# Fitting a helical minibinder to an epimerase/dehydratase surface

This site poses a problem of mixed chemistry: aliphatic and aromatic side chains lie among charged groups and loops with exposed backbone. A binder has to cover the greasy parts while compensating any polar group it takes away from water.

The target is an NAD-dependent epimerase/dehydratase domain-containing protein from Alphaproteobacteria: MKTILVTGGAGFIGAHLARRLLETGREVVVLDDLSSGKRDNVPKAATFINGSILDKEVVRGALSGVDACIHLAAVASVEKCNRELTHSHAINITGFLNLVEEIAKSGTKRTVVYASSAAVYGASQNLPLSEEGKCVPLSPYGADKLSCELHARAAYEVYGLSTTGLRFFNVFGPGQDPQSPYSGVITKFAQRLGNNEDIVIYGDGMQTRDFVYVADVVEALIRSAERIPDGARILNVCSGVETSINELARIMIEETRSQCAISYVDGLLGEVRRSQGCTQALQAELDHRCRTDLRAGLAQLLTQGRQ

The starting minibinder has 74 residues: RRLTLEEKLDIMADYVQYMQGFGDGPSARQMREFYRRVLRGPDEDEEDEDEFFREYVRREYGSDEEFRRFRRRR

Structure prediction before any mutation:
Amino acid sequence: MKTILVTGGAGFIGAHLARRLLETGREVVVLDDLSSGKRDNVPKAATFINGSILDKEVVRGALSGVDACIHLAAVASVEKCNRELTHSHAINITGFLNLVEEIAKSGTKRTVVYASSAAVYGASQNLPLSEEGKCVPLSPYGADKLSCELHARAAYEVYGLSTTGLRFFNVFGPGQDPQSPYSGVITKFAQRLGNNEDIVIYGDGMQTRDFVYVADVVEALIRSAERIPDGARILNVCSGVETSINELARIMIEETRSQCAISYVDGLLGEVRRSQGCTQALQAELDHRCRTDLRAGLAQLLTQGRQ
Amino acid sequence: RRLTLEEKLDIMADYVQYMQGFGDGPSARQMREFYRRVLRGPDEDEEDEDEFFREYVRREYGSDEEFRRFRRRR
Repeated sequence: MKTILVTGGAGFIGAHLARRLLETGREVVVLDDLSSGKRDNVPKAATFINGSILDKEVVRGALSGVDACIHLAAVASVEKCNRELTHSHAINITGFLNLVEEIAKSGTKRTVVYASSAAVYGASQNLPLSEEGKCVPLSPYGADKLSCELHARAAYEVYGLSTTGLRFFNVFGPGQDPQSPYSGVITKFAQRLGNNEDIVIYGDGMQTRDFVYVADVVEALIRSAERIPDGARILNVCSGVETSINELARIMIEETRSQCAISYVDGLLGEVRRSQGCTQALQAELDHRCRTDLRAGLAQLLTQGRQ
Repeated sequence: RRLTLEEKLDIMADYVQYMQGFGDGPSARQMREFYRRVLRGPDEDEEDEDEFFREYVRREYGSDEEFRRFRRRR
């Protein structure tokens, strides 16, 4: 594995991945249309292609001379998928299929690693969430990612194309844009604390998420590309730790040594009350665990984002 | 005390951003329910709610494109 295509390589996760790949001696090609990614996130040593995953000629060109593809390009905001349904569908599904089809037609045995999401689980309440468990998506975004998984399975059956879909839980780390509508709740809390403003929690703060540090996600992506399955493999990328929003806020106040308080506002929460992923498949398949604990990861984010 | 329009708009924008931060993002239905439970004054009616959301869309998304986006979410 010498030359890697990273679609969405100008985004949050993509930038970390591109840097890590270059640091380990690989050549990197980044394909990004800069709709949400930033050109400045792309390392200078990477070859940059400004283009859309929807443009088949661009995809074919980006794959030229590439040994593996790590596909991160997507409309990743649930709200934007809700608001711009057919456009998001095209990017998330047709864009993925353009890549799959071009690789399958080439006759070259390449690996494809793509970003799926814990959103595929949706209303499932069987914690910790197993990759073999039921998927009941509650959003177009979750449905789009599950559709990619189904198409990847079909591509294996029809073309023999082996893939790995990584179901990301709530990824966090340095370089998330606090002004982005795609920023996580951690980024929002960090921004408020940086402005000496109280953290605002809508509801009782008992909602939980599984937060996973970006460096551990990048390692999972790289190991998936190195350890090619015989099949359409699906793996959670998660810490396996359920953290309430109350506990998150408390840790962040402590880590910033803030005098800010927590304010609670009545509000409707989404259908997903609790989130926790099973880590066993990731360990078994990749010899990898997302070991960065939340406090350690937050310390990295809060010292680097503080400007 | 009674919230001003600008205060209501700021609170709604904060709620939307908060929900997006979980990956849940609020539907138009959730936004209208939040308005009714948290922002609506005791003497406000359905027409006031509709005017609020027209102003919210205008402020947060600009002109015709934002209105088309919000209408799709209803």

All structures and effects on binding here are computed estimates, not measurements. Each step mutates the incumbent, the best design so far, and mutations carry forward only when the variant outranks it.

## The hydrophobic patch and the helix 4 edge

Step 1 changes binder Tyr18 to Arg and Arg73 to Asp. Tyr18, on helix 1, lies against target Val185, Phe189, Ile201 and Tyr202, while Arg73 in the tail has no stable partner. These mutations greatly weaken predicted binding. No reliable complex emerges, plausibly because a charge now faces a hydrophobic patch, though the tail mutation may contribute.

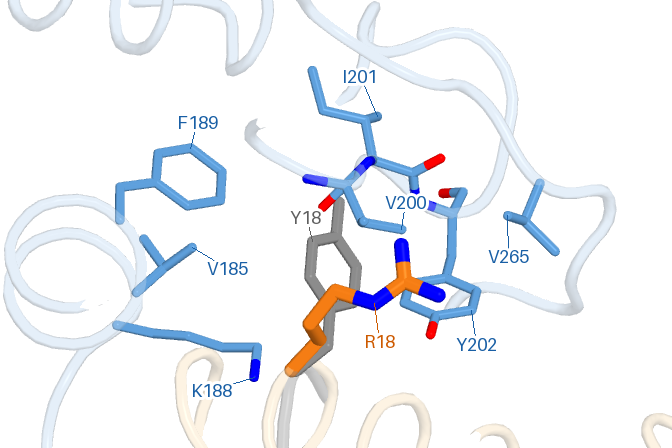
Tyr18 to Arg, with the old side chain gray, the new one orange, and target residues including Val185, Phe189 and Tyr202 blue. Here and below, any dashes link polar atoms that lie close in one sampled model; the text goes by what most predictions agree on, which may be fewer bonds.

Step 2 takes binder Arg69 to His and Arg72 to Pro. Arg69, on helix 4, rests on target Arg83, and Arg72 in the tail grazes target Glu84. With both mutations, engagement is expected to be severely impaired. The binder cannot be placed with confidence, leaving lost packing and a constrained tail as possible causes.

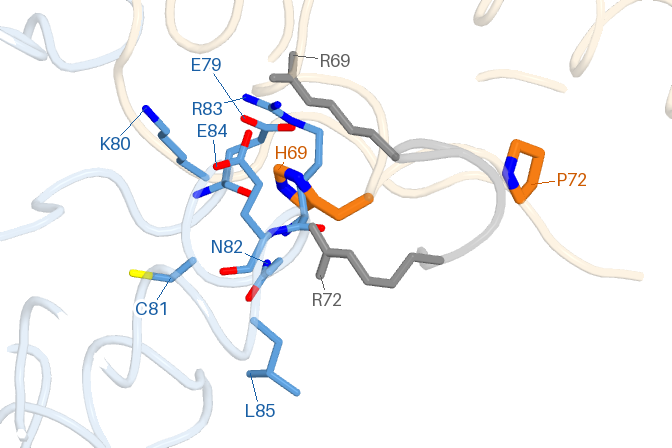
Arg69 to His and Arg72 to Pro, near target Arg83 and Glu84.

## Helix 2 and the surrounding contacts

Step 3 changes binder Val38 to His, at a helix 2 position touching target Asp266. The variant performs about on par with the incumbent in the prediction. Histidine packs against target Val265 and Asp266 and hydrogen-bonds to the latter's backbone, but contacts come and go elsewhere, perhaps cancelling the gain.

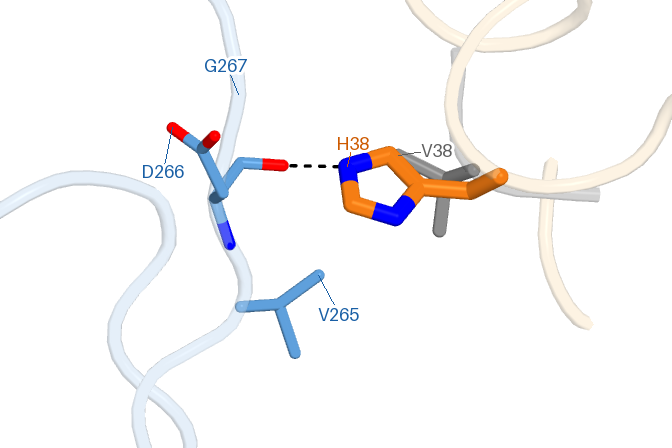
Val38 to His, beside target Val265, Asp266 and Gly267.

Step 4 turns binder Glu33 to Lys, where helix 2 leans on target Leu268. The calculations indicate that this disfavors complex formation. They give no dependable geometry; positive charge may be unwelcome here, although a leucine contact does not explain why.

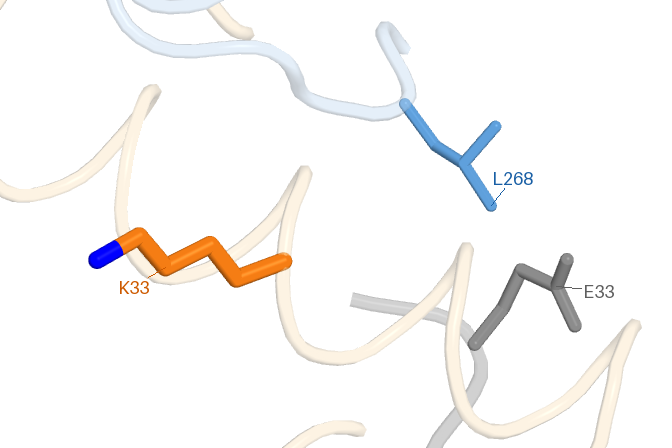
Glu33 to Lys, next to target Leu268.

Step 5 combines Gln17 to Glu with Glu33 to Ile. Binder Gln17, on helix 1, hydrogen-bonds to target Lys188, and Glu33 meets target Leu268. The pair sharply weakens modelled binding, and the docking becomes uncertain. Glutamate might seem to suit that lysine, but binder Asp14 already pairs with it, and a second acid could crowd the first. The isoleucine's share is unknown.

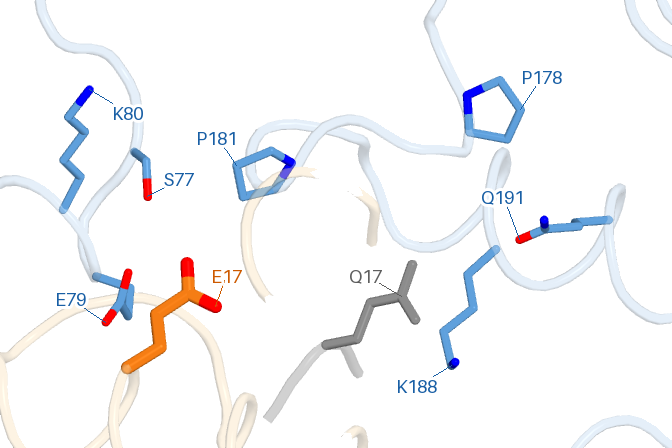
Gln17 to Glu, with target Glu79, Pro181 and Lys188.

Step 6 changes binder Arg37 to Asn and Arg69 to Asn. The first skims target Gly267 and Leu268 from helix 2; the second lies on target Arg83. Predicted engagement is roughly preserved. Neither asparagine keeps a steady contact, suggesting that both arginines are dispensable.

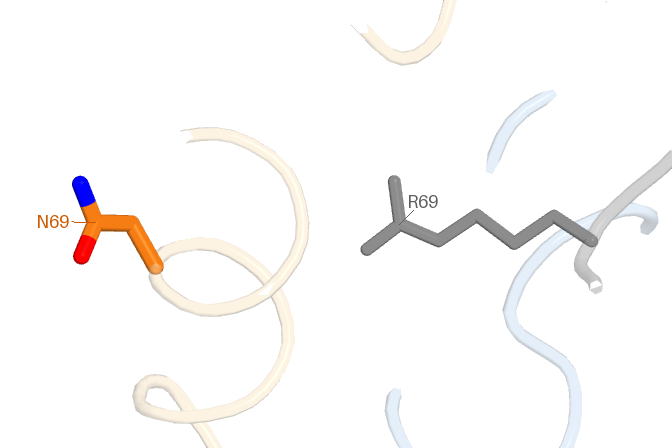
Arg69 to Asn, with no target residue near enough to draw.

Step 7 makes two helix 2 mutations, Gln30 to Val and Val38 to Ile. Binder Gln30 brushes target Leu268, Leu269 and Gly270, while Val38 touches target Asp266. In the model, this variant fares far worse than the incumbent and finds no convincing placement. Adding a β-branched residue at position 30 may strain the helix, but neither mutation is tested alone.

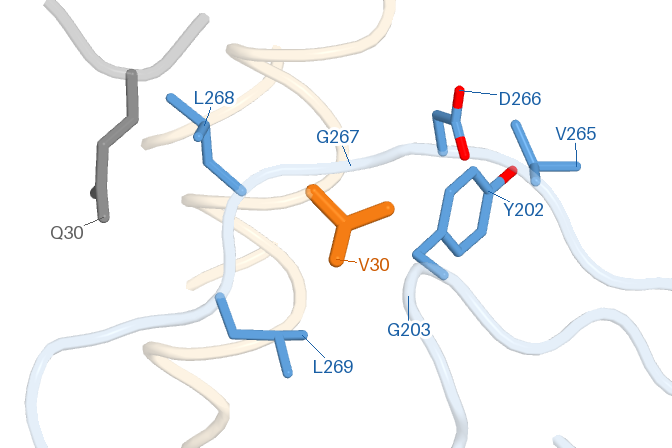
Gln30 to Val, near target Gly267, Leu268 and Leu269.

## Around target Val185 and Tyr202

Step 8 changes binder Gly21 to Tyr and Gln30 to Tyr. Gly21, on helix 1, shares a backbone hydrogen bond with target Val185, and Gln30 lightly meets the target's Leu268 loop. Complex formation is computed to be strongly disfavored. No trustworthy arrangement results; such a close backbone approach probably leaves no room for a ring at position 21.

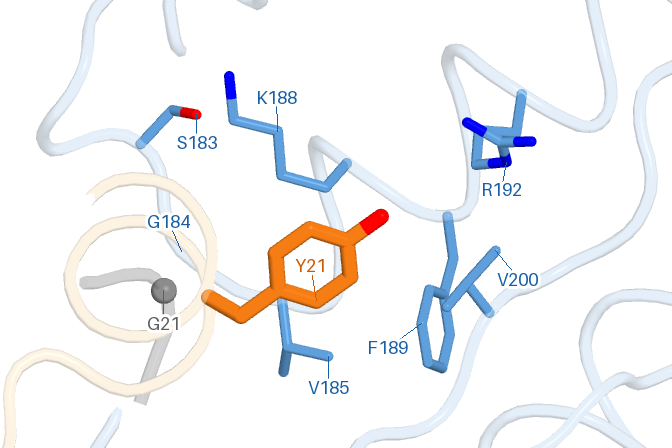
Gly21 to Tyr, with target Gly184, Val185 and Lys188.

Step 9 takes binder Phe34 to Asp and Arg72 to Glu. Phe34, on helix 2, covers target Tyr202, Val265 and Gly267, whereas Arg72 hardly reaches target Glu84. Together the mutations greatly weaken predicted binding. The complex is left undefined, and replacing aromatic packing with a carboxylate that prefers water seems the likelier cause.

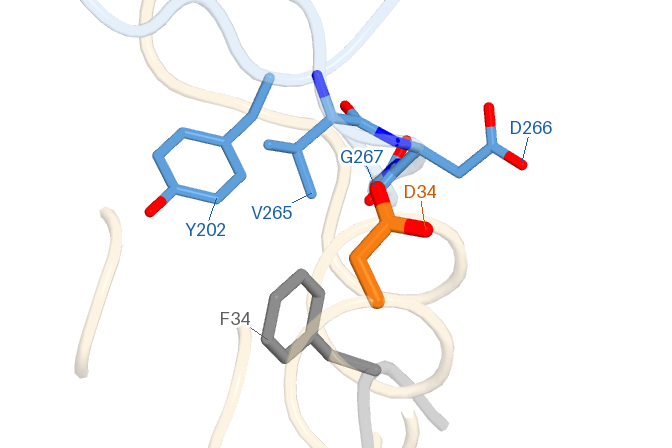
Phe34 to Asp, facing target Tyr202, Val265 and Gly267.

Step 10 pairs binder Tyr18 to Pro with Glu33 to Met, at positions touching the target's hydrophobic patch and Leu268 respectively. Engagement is expected to suffer badly, and the model settles on no clear pose. Proline removes both the ring and a backbone NH, so it could spoil the packing and helix 1 together.

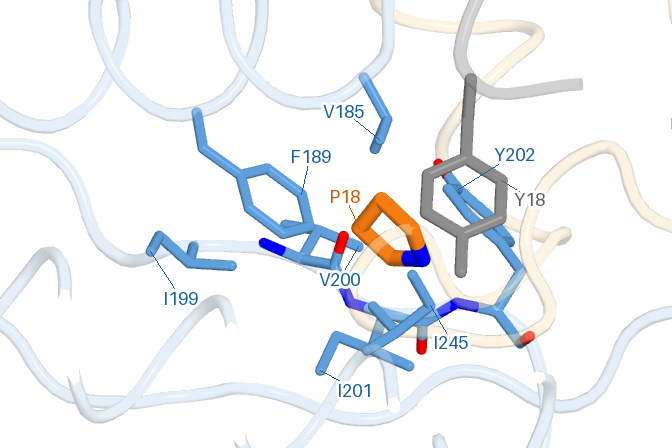
Tyr18 to Pro, opposite target Val185, Phe189, Ile201 and Tyr202.

## The polar rim from target Ser77 to Arg83

Step 11 changes binder Arg69 to Tyr, where helix 4 meets target Arg83. The variant is predicted to outperform the incumbent and replaces it. Tyr69 lies against target Asn82 as well as Arg83, and binder Tyr61 gains a hydrogen bond to that arginine. A broad neutral ring probably suits this edge, even though binder Glu66 now approaches the like-charged target Glu84.

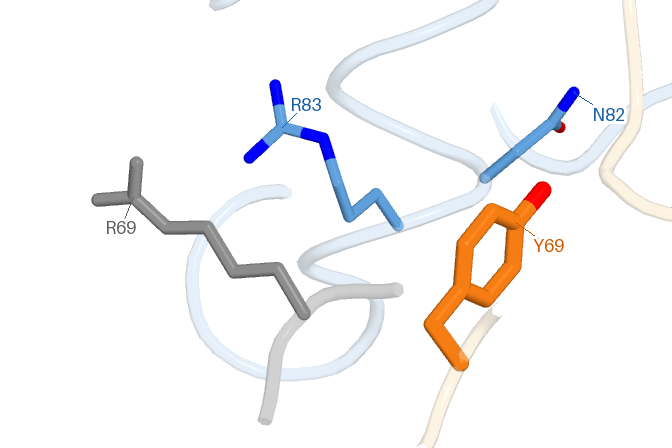
Arg69 to Tyr, beside target Asn82 and Arg83.

Step 12 tries binder Gln20 to Tyr and Glu33 to Arg. Gln20, on helix 1, touches target Glu79 and hydrogen-bonds to target Ser77 and the Pro181 backbone; Glu33 still meets target Leu268. The calculations strongly disfavor this complex and yield no credible structure. Tyrosine may be too bulky here, and arginine repeats the charge reversal of step 4.

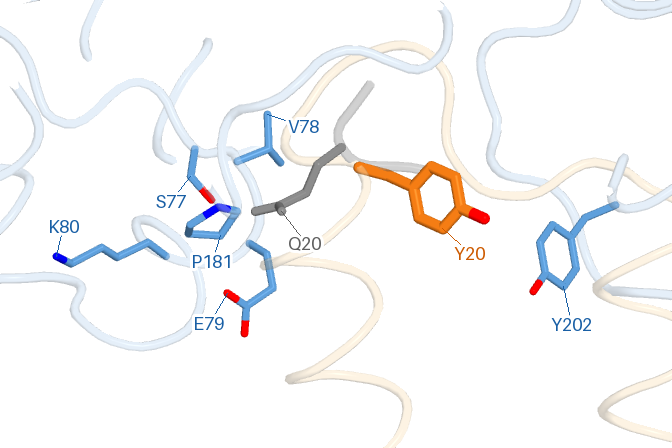
Gln20 to Tyr, among target Ser77, Glu79 and Pro181.

Step 13 changes binder Met19 to Leu and Tyr61 to Asp. Met19, on helix 1, grazes target Leu269 and Gly270. Tyr61, on helix 3, hydrogen-bonds to target Glu79 and Arg83 and rests against the latter. The pair weakens predicted binding. Neither replacement holds a steady contact, and aspartate is probably too short to bridge the rim as tyrosine does.

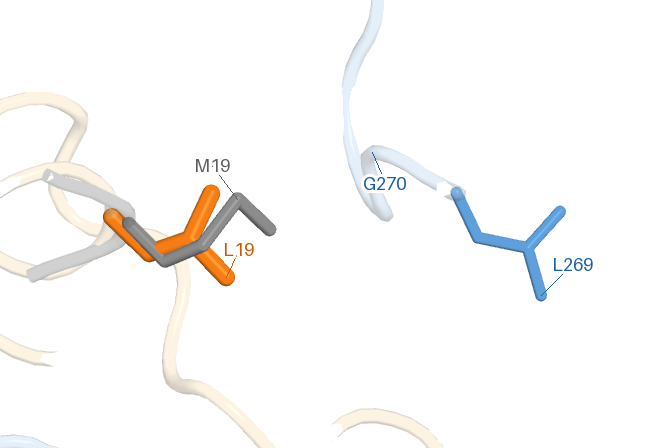
Met19 to Leu, near target Leu269 and Gly270.

Step 14 combines binder Gln20 to Asp with Gly25 to Ala. Gln20 has the contacts just described, and Gly25, in the loop after helix 1, only skims target Val78 and Glu79. Engagement is expected to be enhanced, so both mutations join Tyr69 in the incumbent. Asp20 keeps the hydrogen bond to target Ser77 and adds others to the backbone of target Val78 and Glu79, against which Ala25 also packs. A short carboxylate probably suits those backbone NH groups while the methyl fills a gap, but the credit cannot be divided.

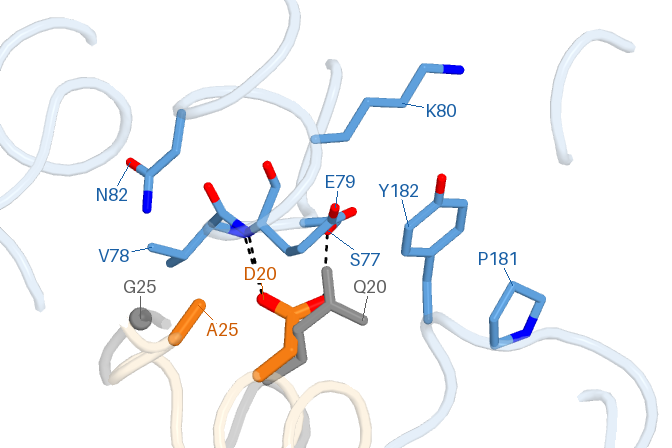
Gln20 to Asp and Gly25 to Ala, with target Ser77, Val78 and Glu79.

## The target loop from Leu268 to Val272

Step 15 changes binder Asp24 to Pro. This loop aspartate forms a salt bridge with target Arg209, touches target Gly270 and Val272, and hydrogen-bonds to the backbone of target Glu271 and Val272. The modelled variant does worse than the incumbent. Proline retains only the Val272 packing, apparently giving up polar contacts for too little in return.

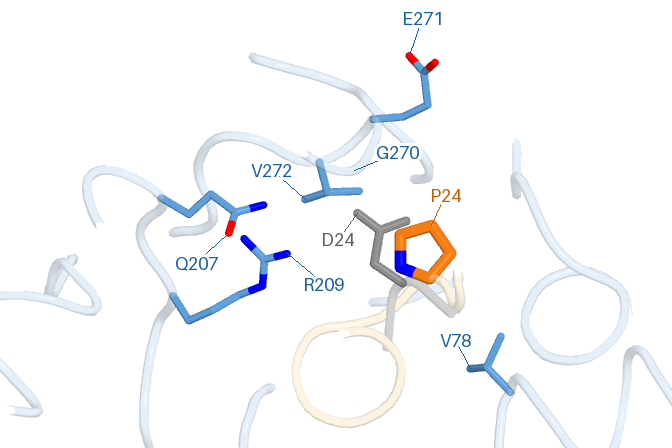
Asp24 to Pro, near target Arg209, Glu271 and Val272.

Step 16 takes binder Asp24 to Trp and Glu33 to Val, altering that same polar network and the contact with target Leu268. The calculations indicate that the pair favors complex formation, and it is kept. Trp24 spreads over target Leu268, Leu269 and Gly270, while Val33 stays on Leu268. Unlike proline, the indole may bury enough surface to repay the lost salt bridge, though valine may also contribute.

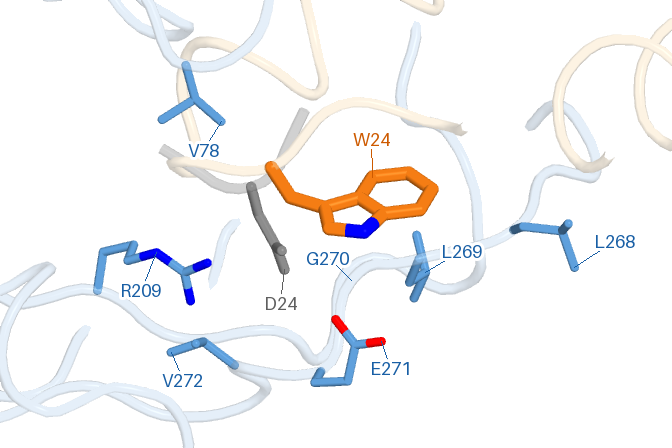
Asp24 to Trp, alongside target Leu268, Leu269 and Gly270.

## The whole interface

The best design carries Gln20 to Asp, Asp24 to Trp, Gly25 to Ala, Glu33 to Val and Arg69 to Tyr. It ranks far above the start, with a confidently predicted interface.

Its sequence is: RRLTLEEKLDIMADYVQYMDGFGWAPSARQMRVFYRRVLRGPDEDEEDEDEFFREYVRREYGSDEEFRYFRRRR

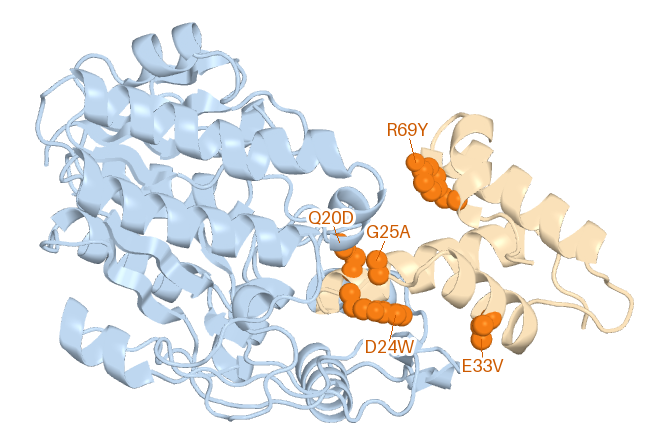
The final complex, with the target pale blue, the binder pale orange and side chains that differ from the start as orange spheres.

The predictions favor an aromatic center: binder Tyr18 on target Val185, Phe189, Ile201 and Tyr202, with binder Tyr15 and Phe34 also against that tyrosine. Binder Phe22, never varied, reaches target Val185 and Ile245. Beside these, binder Asp14 and Gln17 engage target Lys188, and glycine at binder position 21 allows a close approach.

At the polar rim, they favor a short acid at binder position 20 together with alanine at 25, and tyrosines at 61 and 69. Along the target's Leu268 loop, they favor a large aromatic at binder position 24 paired with a small hydrophobe at 33.

They argue against positive charge at binder position 33 and proline at 24. Less directly, since the evidence comes from paired mutations, they also discourage charges in place of the interface aromatics, proline within helix 1, and bulky rings at 20 or 21.